Biochemist: The target is a DUF4164 domain-containing protein from Tistrella: MDTSSSHDQIAKKLQDVGAMLEMQARKLHDDGNEGGALSRDQQELHDAYRALKTRLEDGVRDLAAFDREVDRLEERVTAWMGQVETRPASRPSRS

The starting nanobody, numbered sequentially along its chain, is: QVQLQESGGGLVQPGGSLRLSCAASGFTISDYIMYWVRQAPEKGLEWVSTILSSNGKTYYKDSVKGRFTVSRDNAKNTLYLQMNSLKPEDAAQYYCARNSDDDPSIYYRGQGTQVTVSS

Backbone model:
Amino acid sequence: MDTSSSHDQIAKKLQDVGAMLEMQARKLHDDGNEGGALSRDQQELHDAYRALKTRLEDGVRDLAAFDREVDRLEERVTAWMGQVETRPASRPSRS
Amino acid sequence: QVQLQESGGGLVQPGGSLRLSCAASGFTISDYIMYWVRQAPEKGLEWVSTILSSNGKTYYKDSVKGRFTVSRDNAKNTLYLQMNSLKPEDAAQYYCARNSDDDPSIYYRGQGTQVTVSS
């Protein structure tokens, strides 16, 4: 299980998770959605991502277990993305 | 170099279907996370769907789950969004997007394609 190919695949997945997180976090800031539950959730996700990234860089002994941790973070990030809605600007509009 | 061109939008009735296309050039689409985002009048950009580069898994905003399907055709370097059971609240300008290489908080997108749902 512990091959450089497996490590590279897991690293790419974690990179994808980070990219999704950063893109959505930027949209929240650009729309002025700060200081609420969404911002707190964002911080928790960033902290989790940074922790996994550091562990990967330090070396992971059990890649299969680590891969499952990355999968769980991926699911958390995408669930958060699916629940985040842009707040109305100065001219609110809803369908 | 990086260019994205959306097409396939139009006017449909509620319950109708559309398939959006996003032709990519300047990069290989399967190497990057690709997103669909949309913008309705008086709203900011809203995330709709993602397809991951690493494993091809797809994710959707809760309100479109089960109705929209993102896919890609690597031979044509094209991303698709199949939209079924369209609702008035889906009306928006739709964009495909990709993170920048240098700063993942920056993204490329095309000019967009308009989806209008009459009711």

Structural biologist: Every structure and every effect on binding here is computed from a model's assessment of the interface, not measured.

Biochemist: The first trial puts histidine in place of Tyr59, a CDR2 residue that hydrogen-bonds to the target's Glu74 and rests against Glu74 and Thr78. Tell me what that does to affinity.

Structural biologist: It raises predicted affinity, so this variant becomes the current lead. His59 keeps the same contacts, while the binder's Lys57 gains a salt bridge to target Glu75. The smaller ring may give that lysine room to settle.

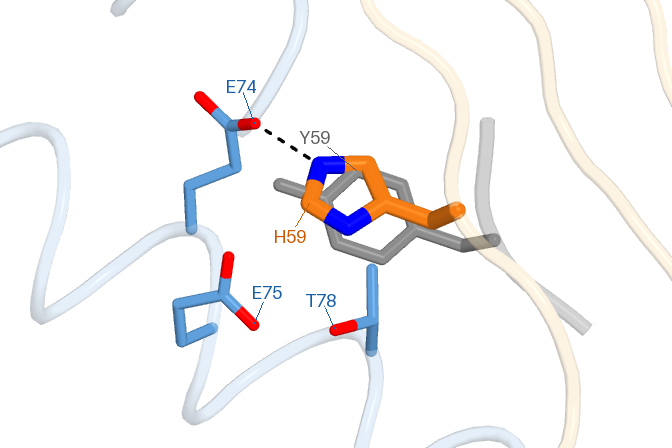
Histidine (orange) in place of Tyr59 (gray), with the target's Glu74, Glu75 and Thr78 in blue. Here and below, any dashes link polar atoms that lie close in one sampled model; the description keeps to bonds found in a majority of the models.

Biochemist: Asn99 in CDR3 hydrogen-bonds to the backbone of target Ala19. Up, down, or flat: binding with isoleucine in its place?

Structural biologist: Down, in the prediction. Ile99 lies against target Met23, but its side chain cannot hydrogen-bond, and the greasy contact apparently fails to compensate.

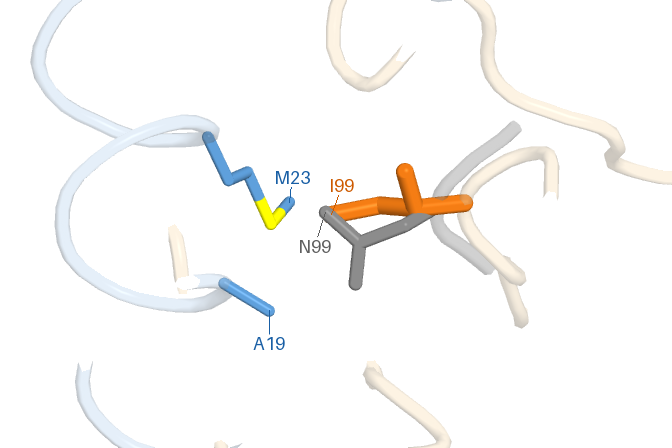
Isoleucine in place of Asn99, with target Ala19 and Met23.

Biochemist: Take alanine in place of Ile33, which touches target Asp16 from CDR1, and tyrosine in place of His59, which contacts target Glu74 and Thr78. Does this variant retain less affinity than the current lead?

Structural biologist: Yes, it is predicted to retain less. The binder shifts, leaving Ala33 grazing Asp16 and Tyr59 grazing target Met20, and the salt bridge to Glu75 disappears. Lost bulk at 33 may contribute, but the pair also undoes the favorable histidine.

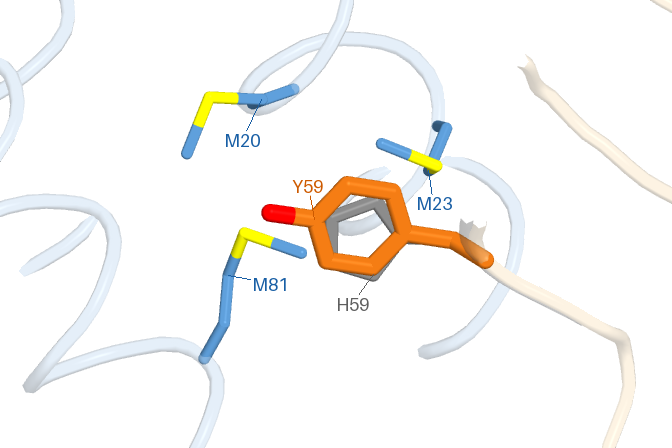
Tyrosine in place of His59, with the earlier binder overlaid on the new pose beside target Met20, Met23 and Met81.

Biochemist: Ser54 in CDR2 hydrogen-bonds to target Asp16 and touches Lys12 and Lys13. Ser105 in CDR3 touches target Glu22 and hydrogen-bonds to Arg26. Claim: tryptophan in place of Ser54 with glutamate in place of Ser105 makes a better binder. Agree or disagree?

Structural biologist: Disagree; predicted binding is far worse. The model finds no reliable placement, so new contacts cannot be read. Tryptophan may be too large for the serine's niche, though either substitution could be responsible.

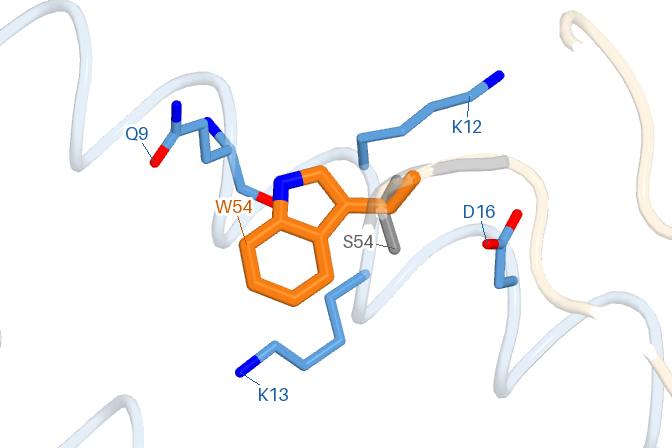
Tryptophan in place of Ser54, with target Gln9, Lys12, Lys13 and Asp16.

Biochemist: Tyr35 in CDR1 lies against target Met20 and Met23. Predict the consequence of arginine in its place for target engagement.

Structural biologist: Probably far weaker engagement, with no trustworthy bound arrangement. Methionines suit an aromatic neighbor, and burying a charge between them is likely costly.

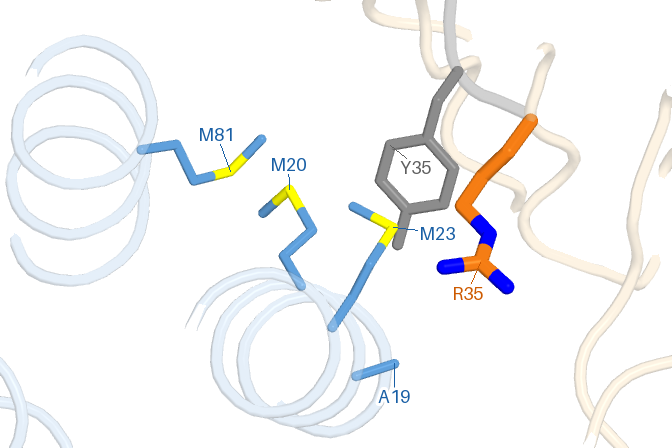
Arginine in place of Tyr35, with target Ala19, Met20, Met23 and Met81.

Biochemist: The binder's Ser53 and Ser54 both hydrogen-bond to target Asp16, and Ser54 also touches Lys12 and Lys13. Tell me what arginine in place of each does to affinity.

Structural biologist: It lowers predicted affinity sharply, and the model cannot dock the binder convincingly. Although arginine can pair with aspartate, these long, positive side chains probably disrupt the close hydrogen bonding and repel the target's lysines.

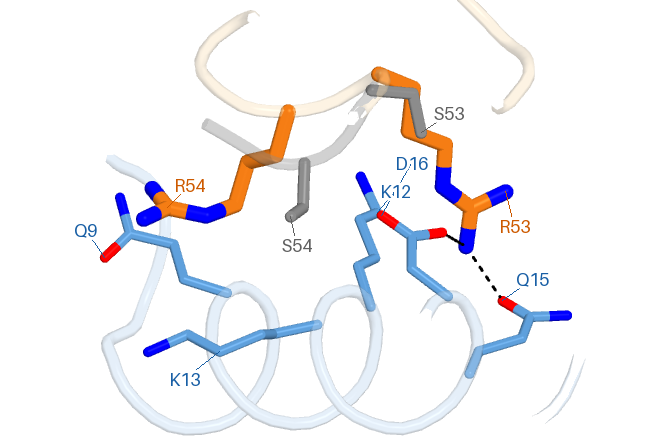
Arginines in place of Ser53 and Ser54, with target Gln9, Lys12, Lys13, Gln15 and Asp16.

Biochemist: Next come tyrosine in place of His59, which contacts target Glu74 and Thr78, and glycine in place of Ser105, which contacts target Glu22 and Arg26. Is binding up, down, or flat?

Structural biologist: Down, as modelled. Tyr59 keeps the histidine's contacts, but Gly105 loses the hydrogen bond to Arg26 and only brushes the helix. The binder's Pro104 reaches target Ala19, while its Leu52 leaves target Asp16. Both the reversal at 59 and the missing hydroxyl at 105 may matter.

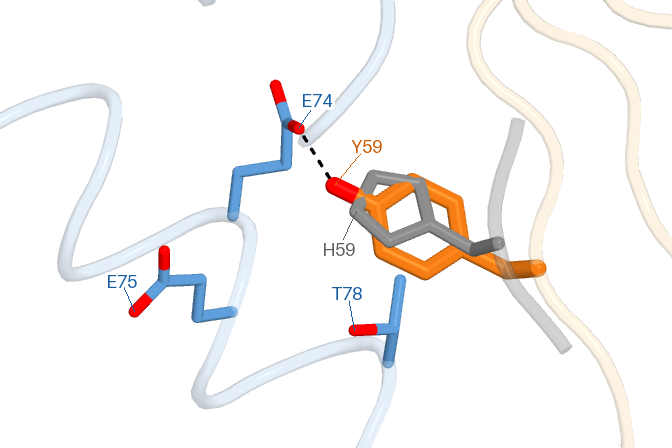
Tyrosine in place of His59, with target Glu74, Glu75 and Thr78.

Biochemist: Lys57 in CDR2 forms salt bridges with target Glu74 and Glu75. With arginine in its place, does the binder retain less affinity than the current lead?

Structural biologist: No, it is predicted to hold more, and Arg57 joins His59 in the current lead. It pairs with target Asp71 and Glu74. Its broad charged tip may span those carboxylates well enough to outweigh the nearby positive charge of target Lys13.

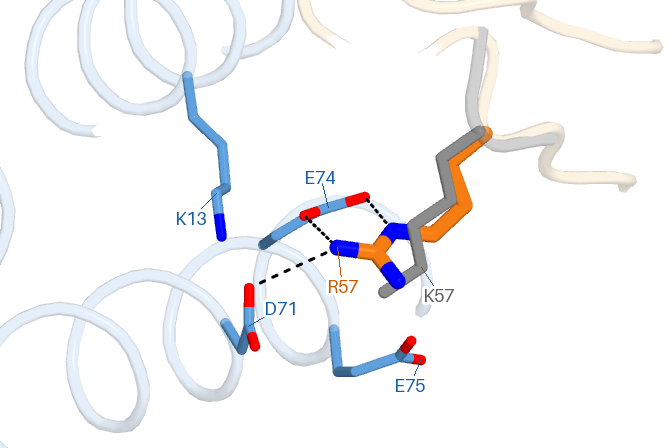
Arginine in place of Lys57, with target Lys13, Asp71, Glu74 and Glu75.

Biochemist: Thr50 in CDR2 touches target Met20, and His59 now hydrogen-bonds to target Glu74 and Thr78. Claim: phenylalanine in place of Thr50 with glutamate in place of His59 improves binding. Agree or disagree?

Structural biologist: Disagree; computed binding is far worse. Phe50 reaches target Met20 and Met81, but Glu59 merely rests on Thr78. The binder moves, gaining hydrogen bonds elsewhere while its Ile33 leaves Asp16 and its Tyr35 leaves Met20. Repulsion from Glu74 and crowding by the new ring are both plausible.

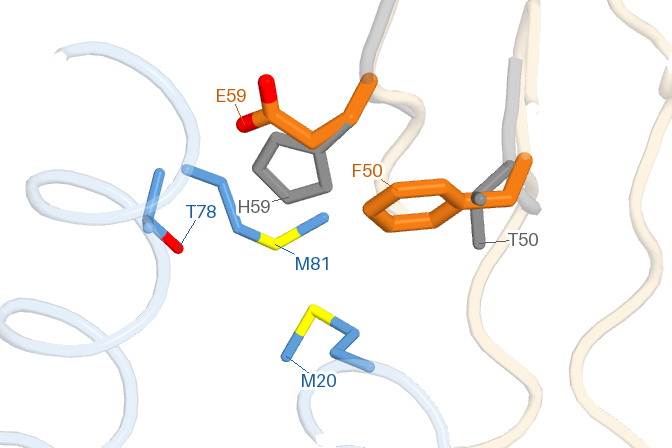
Glutamate in place of His59 and phenylalanine in place of Thr50, with the earlier binder overlaid on the new pose beside target Met20, Thr78 and Met81.

Biochemist: Alanine in place of Ile33 and tyrosine in place of His59 return, now alongside Arg57. Here Ile33 touches target Asp16 and Met20, and His59 bonds to Glu74 and Thr78. Predict the consequence for engagement.

Structural biologist: Probably weaker engagement. The binder repositions, with Ala33 making a backbone hydrogen bond to target Gln15 and Tyr59 moving to target Met23. The binder's Asp31 gains a salt bridge to target Lys12, but the new contacts seem a poor trade for the old.

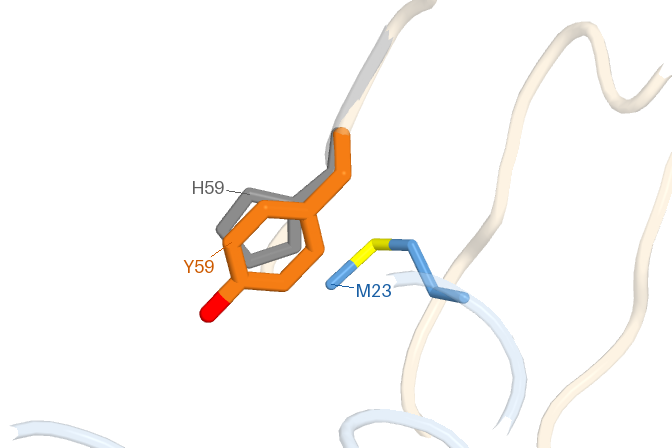
Tyrosine in place of His59, with the earlier binder overlaid on the new pose beside target Met23.

Biochemist: Now pair alanine in place of Ile33, beside target Asp16 and Met20, with isoleucine in place of Arg57, which bridges target Asp71 and Glu74. Tell me what that does to affinity.

Structural biologist: It lowers expected affinity greatly, leaving no dependable model of the complex. Isoleucine cannot form salt bridges and alanine offers little packing surface, so the binder may lose separate supports at once.

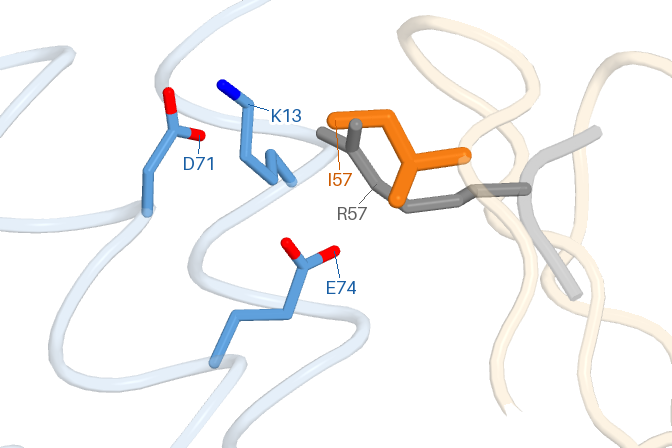
Isoleucine in place of Arg57, with target Lys13, Asp71 and Glu74.

Biochemist: In the current lead, Asn99 still bonds to the backbone of target Ala19. Up, down, or flat: binding with isoleucine in its place on this background?

Structural biologist: Far down, by prediction. Ile99 again meets target Met23, and this time the binder's Tyr107 loses its contact with that methionine. Isoleucine may displace a useful neighbor as well as give up the hydrogen bond.

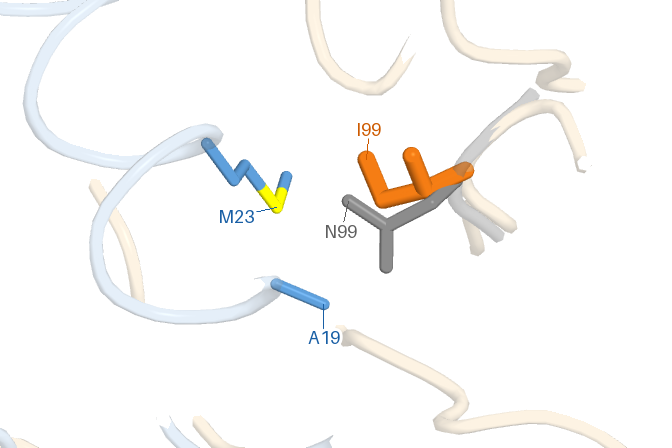
Isoleucine in place of Asn99, beside target Ala19 and Met23.

Biochemist: Consider leucine in place of Tyr35, which lies on target Met20 and Met23, with alanine in place of Asn99, the partner of target Ala19. Does this variant retain less affinity than the current lead?

Structural biologist: Yes, it retains less in the model. Both new side chains touch Met23, but Leu35 misses Met20 and Ala99 lacks the bond to Ala19. Either loss could explain the decline.

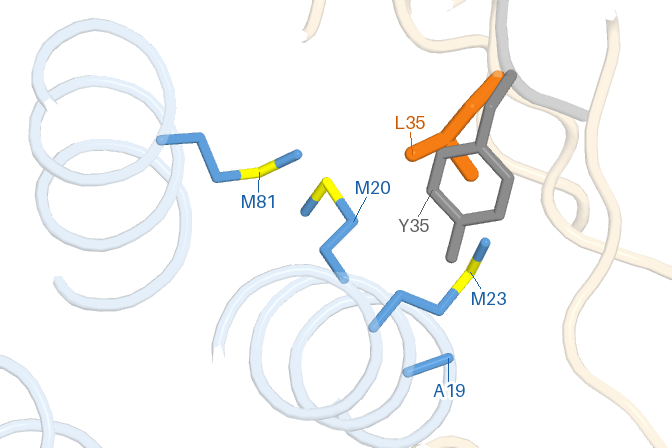
Leucine in place of Tyr35, with target Ala19, Met20, Met23 and Met81.

Biochemist: Ile33 touches target Asp16 and Met20, and Pro104 in CDR3 touches target Glu22. Claim: valine in place of Ile33 with phenylalanine in place of Pro104 makes a better binder. Agree or disagree?

Structural biologist: Agree, it is predicted to bind far better, and both substitutions enter the current lead. Phe104 spreads across target Gln15, Ala19 and Glu22, while Val33 keeps only Asp16. The binder's Tyr35 gains hydrogen bonds to the backbone of Ala19 and Met20, and framework Leu45 meets target Lys27. The ring's wider coverage is a likely reason, but neither substitution is tested alone.

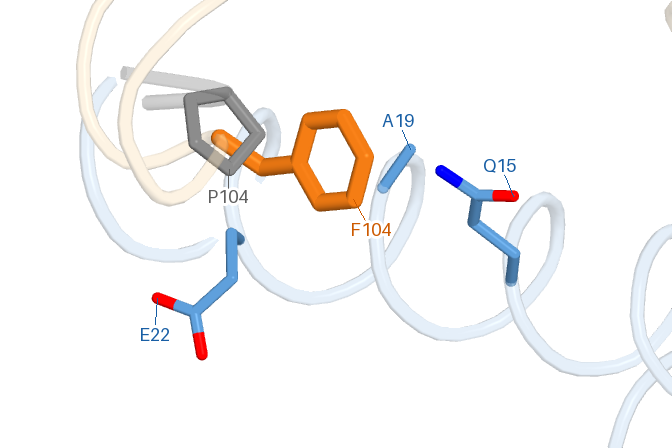
Phenylalanine in place of Pro104, with target Gln15, Ala19 and Glu22.

Biochemist: Ser54 bonds to target Asp16 beside Lys12 and Lys13, and Asn99 bonds to target Ala19. Predict the consequence of arginine in place of Ser54 with phenylalanine in place of Asn99.

Structural biologist: Probably much weaker engagement. Arg54 touches only Lys12, and Phe99 lies against target Ala19, Glu22 and Met23. Both positions lose their hydrogen bonds, and framework contacts with target Lys27 and Gly82 loosen. Added bulk seems no replacement for those polar links.

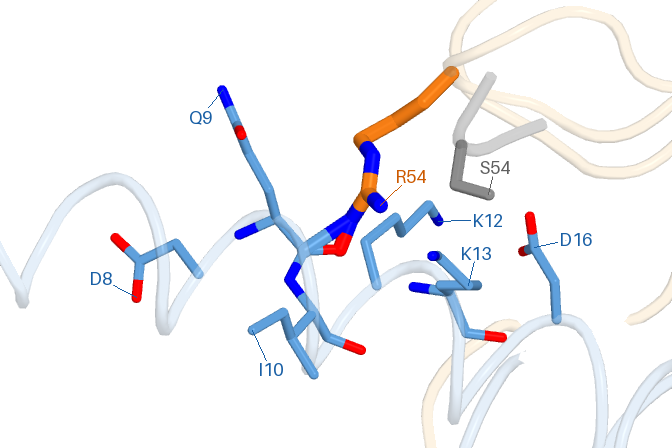
Arginine in place of Ser54, with target Asp8, Gln9, Ile10, Lys12, Lys13 and Asp16.

Biochemist: Tyr35 now contacts the target's backbone as well as Met20 and Met23, and Ser53 makes a backbone hydrogen bond to target Asp16. Tell me what arginine in place of Tyr35 with tyrosine in place of Ser53 does to affinity.

Structural biologist: It lowers computed affinity steeply, and the binder's position becomes uncertain. Arg35 is damaging by itself in an earlier trial, so this says little about Tyr53.

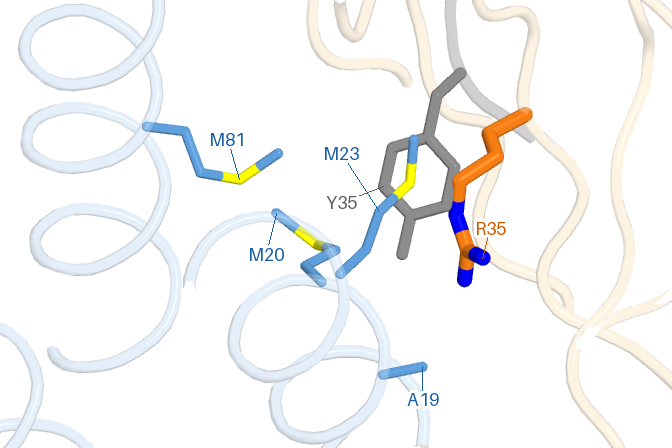
Arginine in place of Tyr35, beside target Ala19, Met20, Met23 and Met81.

Biochemist: Val33 touches target Asp16, while Asp103 in CDR3 hardly reaches target Glu22. Up, down, or flat: binding with methionine in place of Val33 and arginine in place of Asp103?

Structural biologist: Down by a large predicted margin. Met33 contacts target Asp16, Ala19 and Met20, and Arg103 finds no lasting partner. Meanwhile the binder's Phe104 loses Gln15 and Ala19, and its Leu52 loses Met20. Methionine may crowd out its neighbors, or the charge reversal may disturb CDR3.

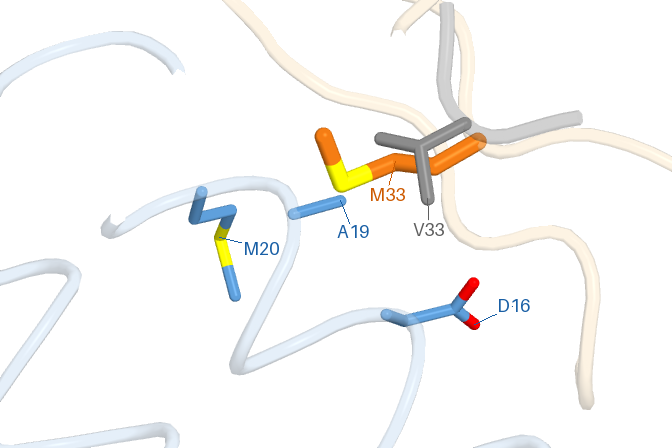
Methionine in place of Val33, with target Asp16, Ala19 and Met20.

Biochemist: Ser54 bonds to target Asp16, and Arg57 pairs with target Asp71 and Glu74. Claim: threonine in place of Ser54 with glycine in place of Arg57 beats the current lead. Agree or disagree?

Structural biologist: Disagree; modelled binding is far worse. Thr54 touches only target Lys12 and loses Asp16 despite having a hydroxyl, while Gly57 makes no sustained contact. The missing hydrogen bonds and salt bridges could both contribute.

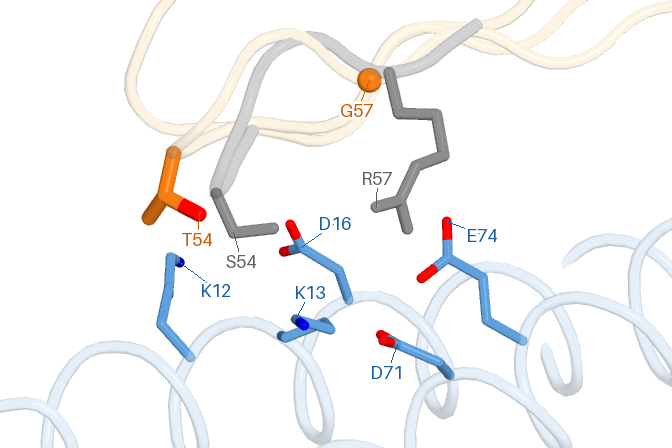
Threonine in place of Ser54 and glycine in place of Arg57, with target Lys12, Lys13, Asp16, Asp71 and Glu74.

Biochemist: Which design comes out best overall?

Structural biologist: The one carrying Val33, Arg57, His59 and Phe104, which has a confidently modelled interface and is predicted to bind far better than the start: QVQLQESGGGLVQPGGSLRLSCAASGFTISDYVMYWVRQAPEKGLEWVSTILSSNGRTHYKDSVKGRFTVSRDNAKNTLYLQMNSLKPEDAAQYYCARNSDDDFSIYYRGQGTQVTVSS

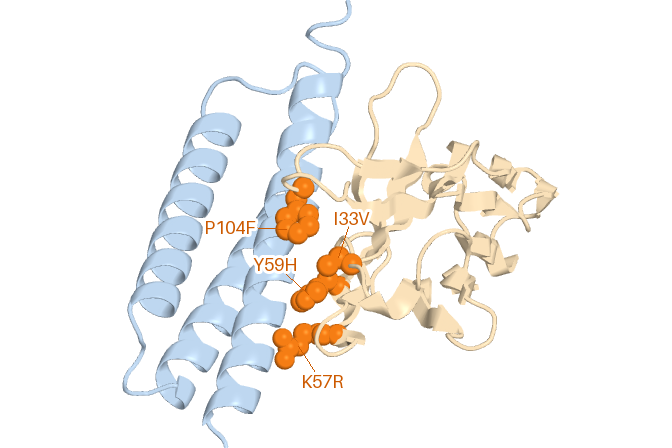
The whole final complex, with the target pale blue, the binder pale orange and the side chains that differ from the start as orange spheres.

Biochemist: What does this target want from a binder?

Structural biologist: Along the target helix bearing Asp16, Ala19, Met20 and Met23, the predictions favor aromatic packing combined with short hydrogen-bonding side chains. On the binder, that means tyrosine at 35 against the methionines, asparagine at 99 for the Ala19 backbone, and serines at 53 and 54 beside Asp16. They also favor phenylalanine at 104 together with a compact valine at 33. Facing target Asp71, Glu74 and Thr78, they favor arginine at 57 and histidine at 59, each supported by a single substitution.

The predictions argue most directly against arginine at 35 and isoleucine at 99. On the less certain evidence of paired substitutions, they also disfavor enlarging the CDR2 serines, removing the positive charge at 57, alanine or methionine at 33, and a ring at 50 combined with an acid at 59. Extra packing tends not to pay in these models when it costs an existing hydrogen bond or a neighbor's contact.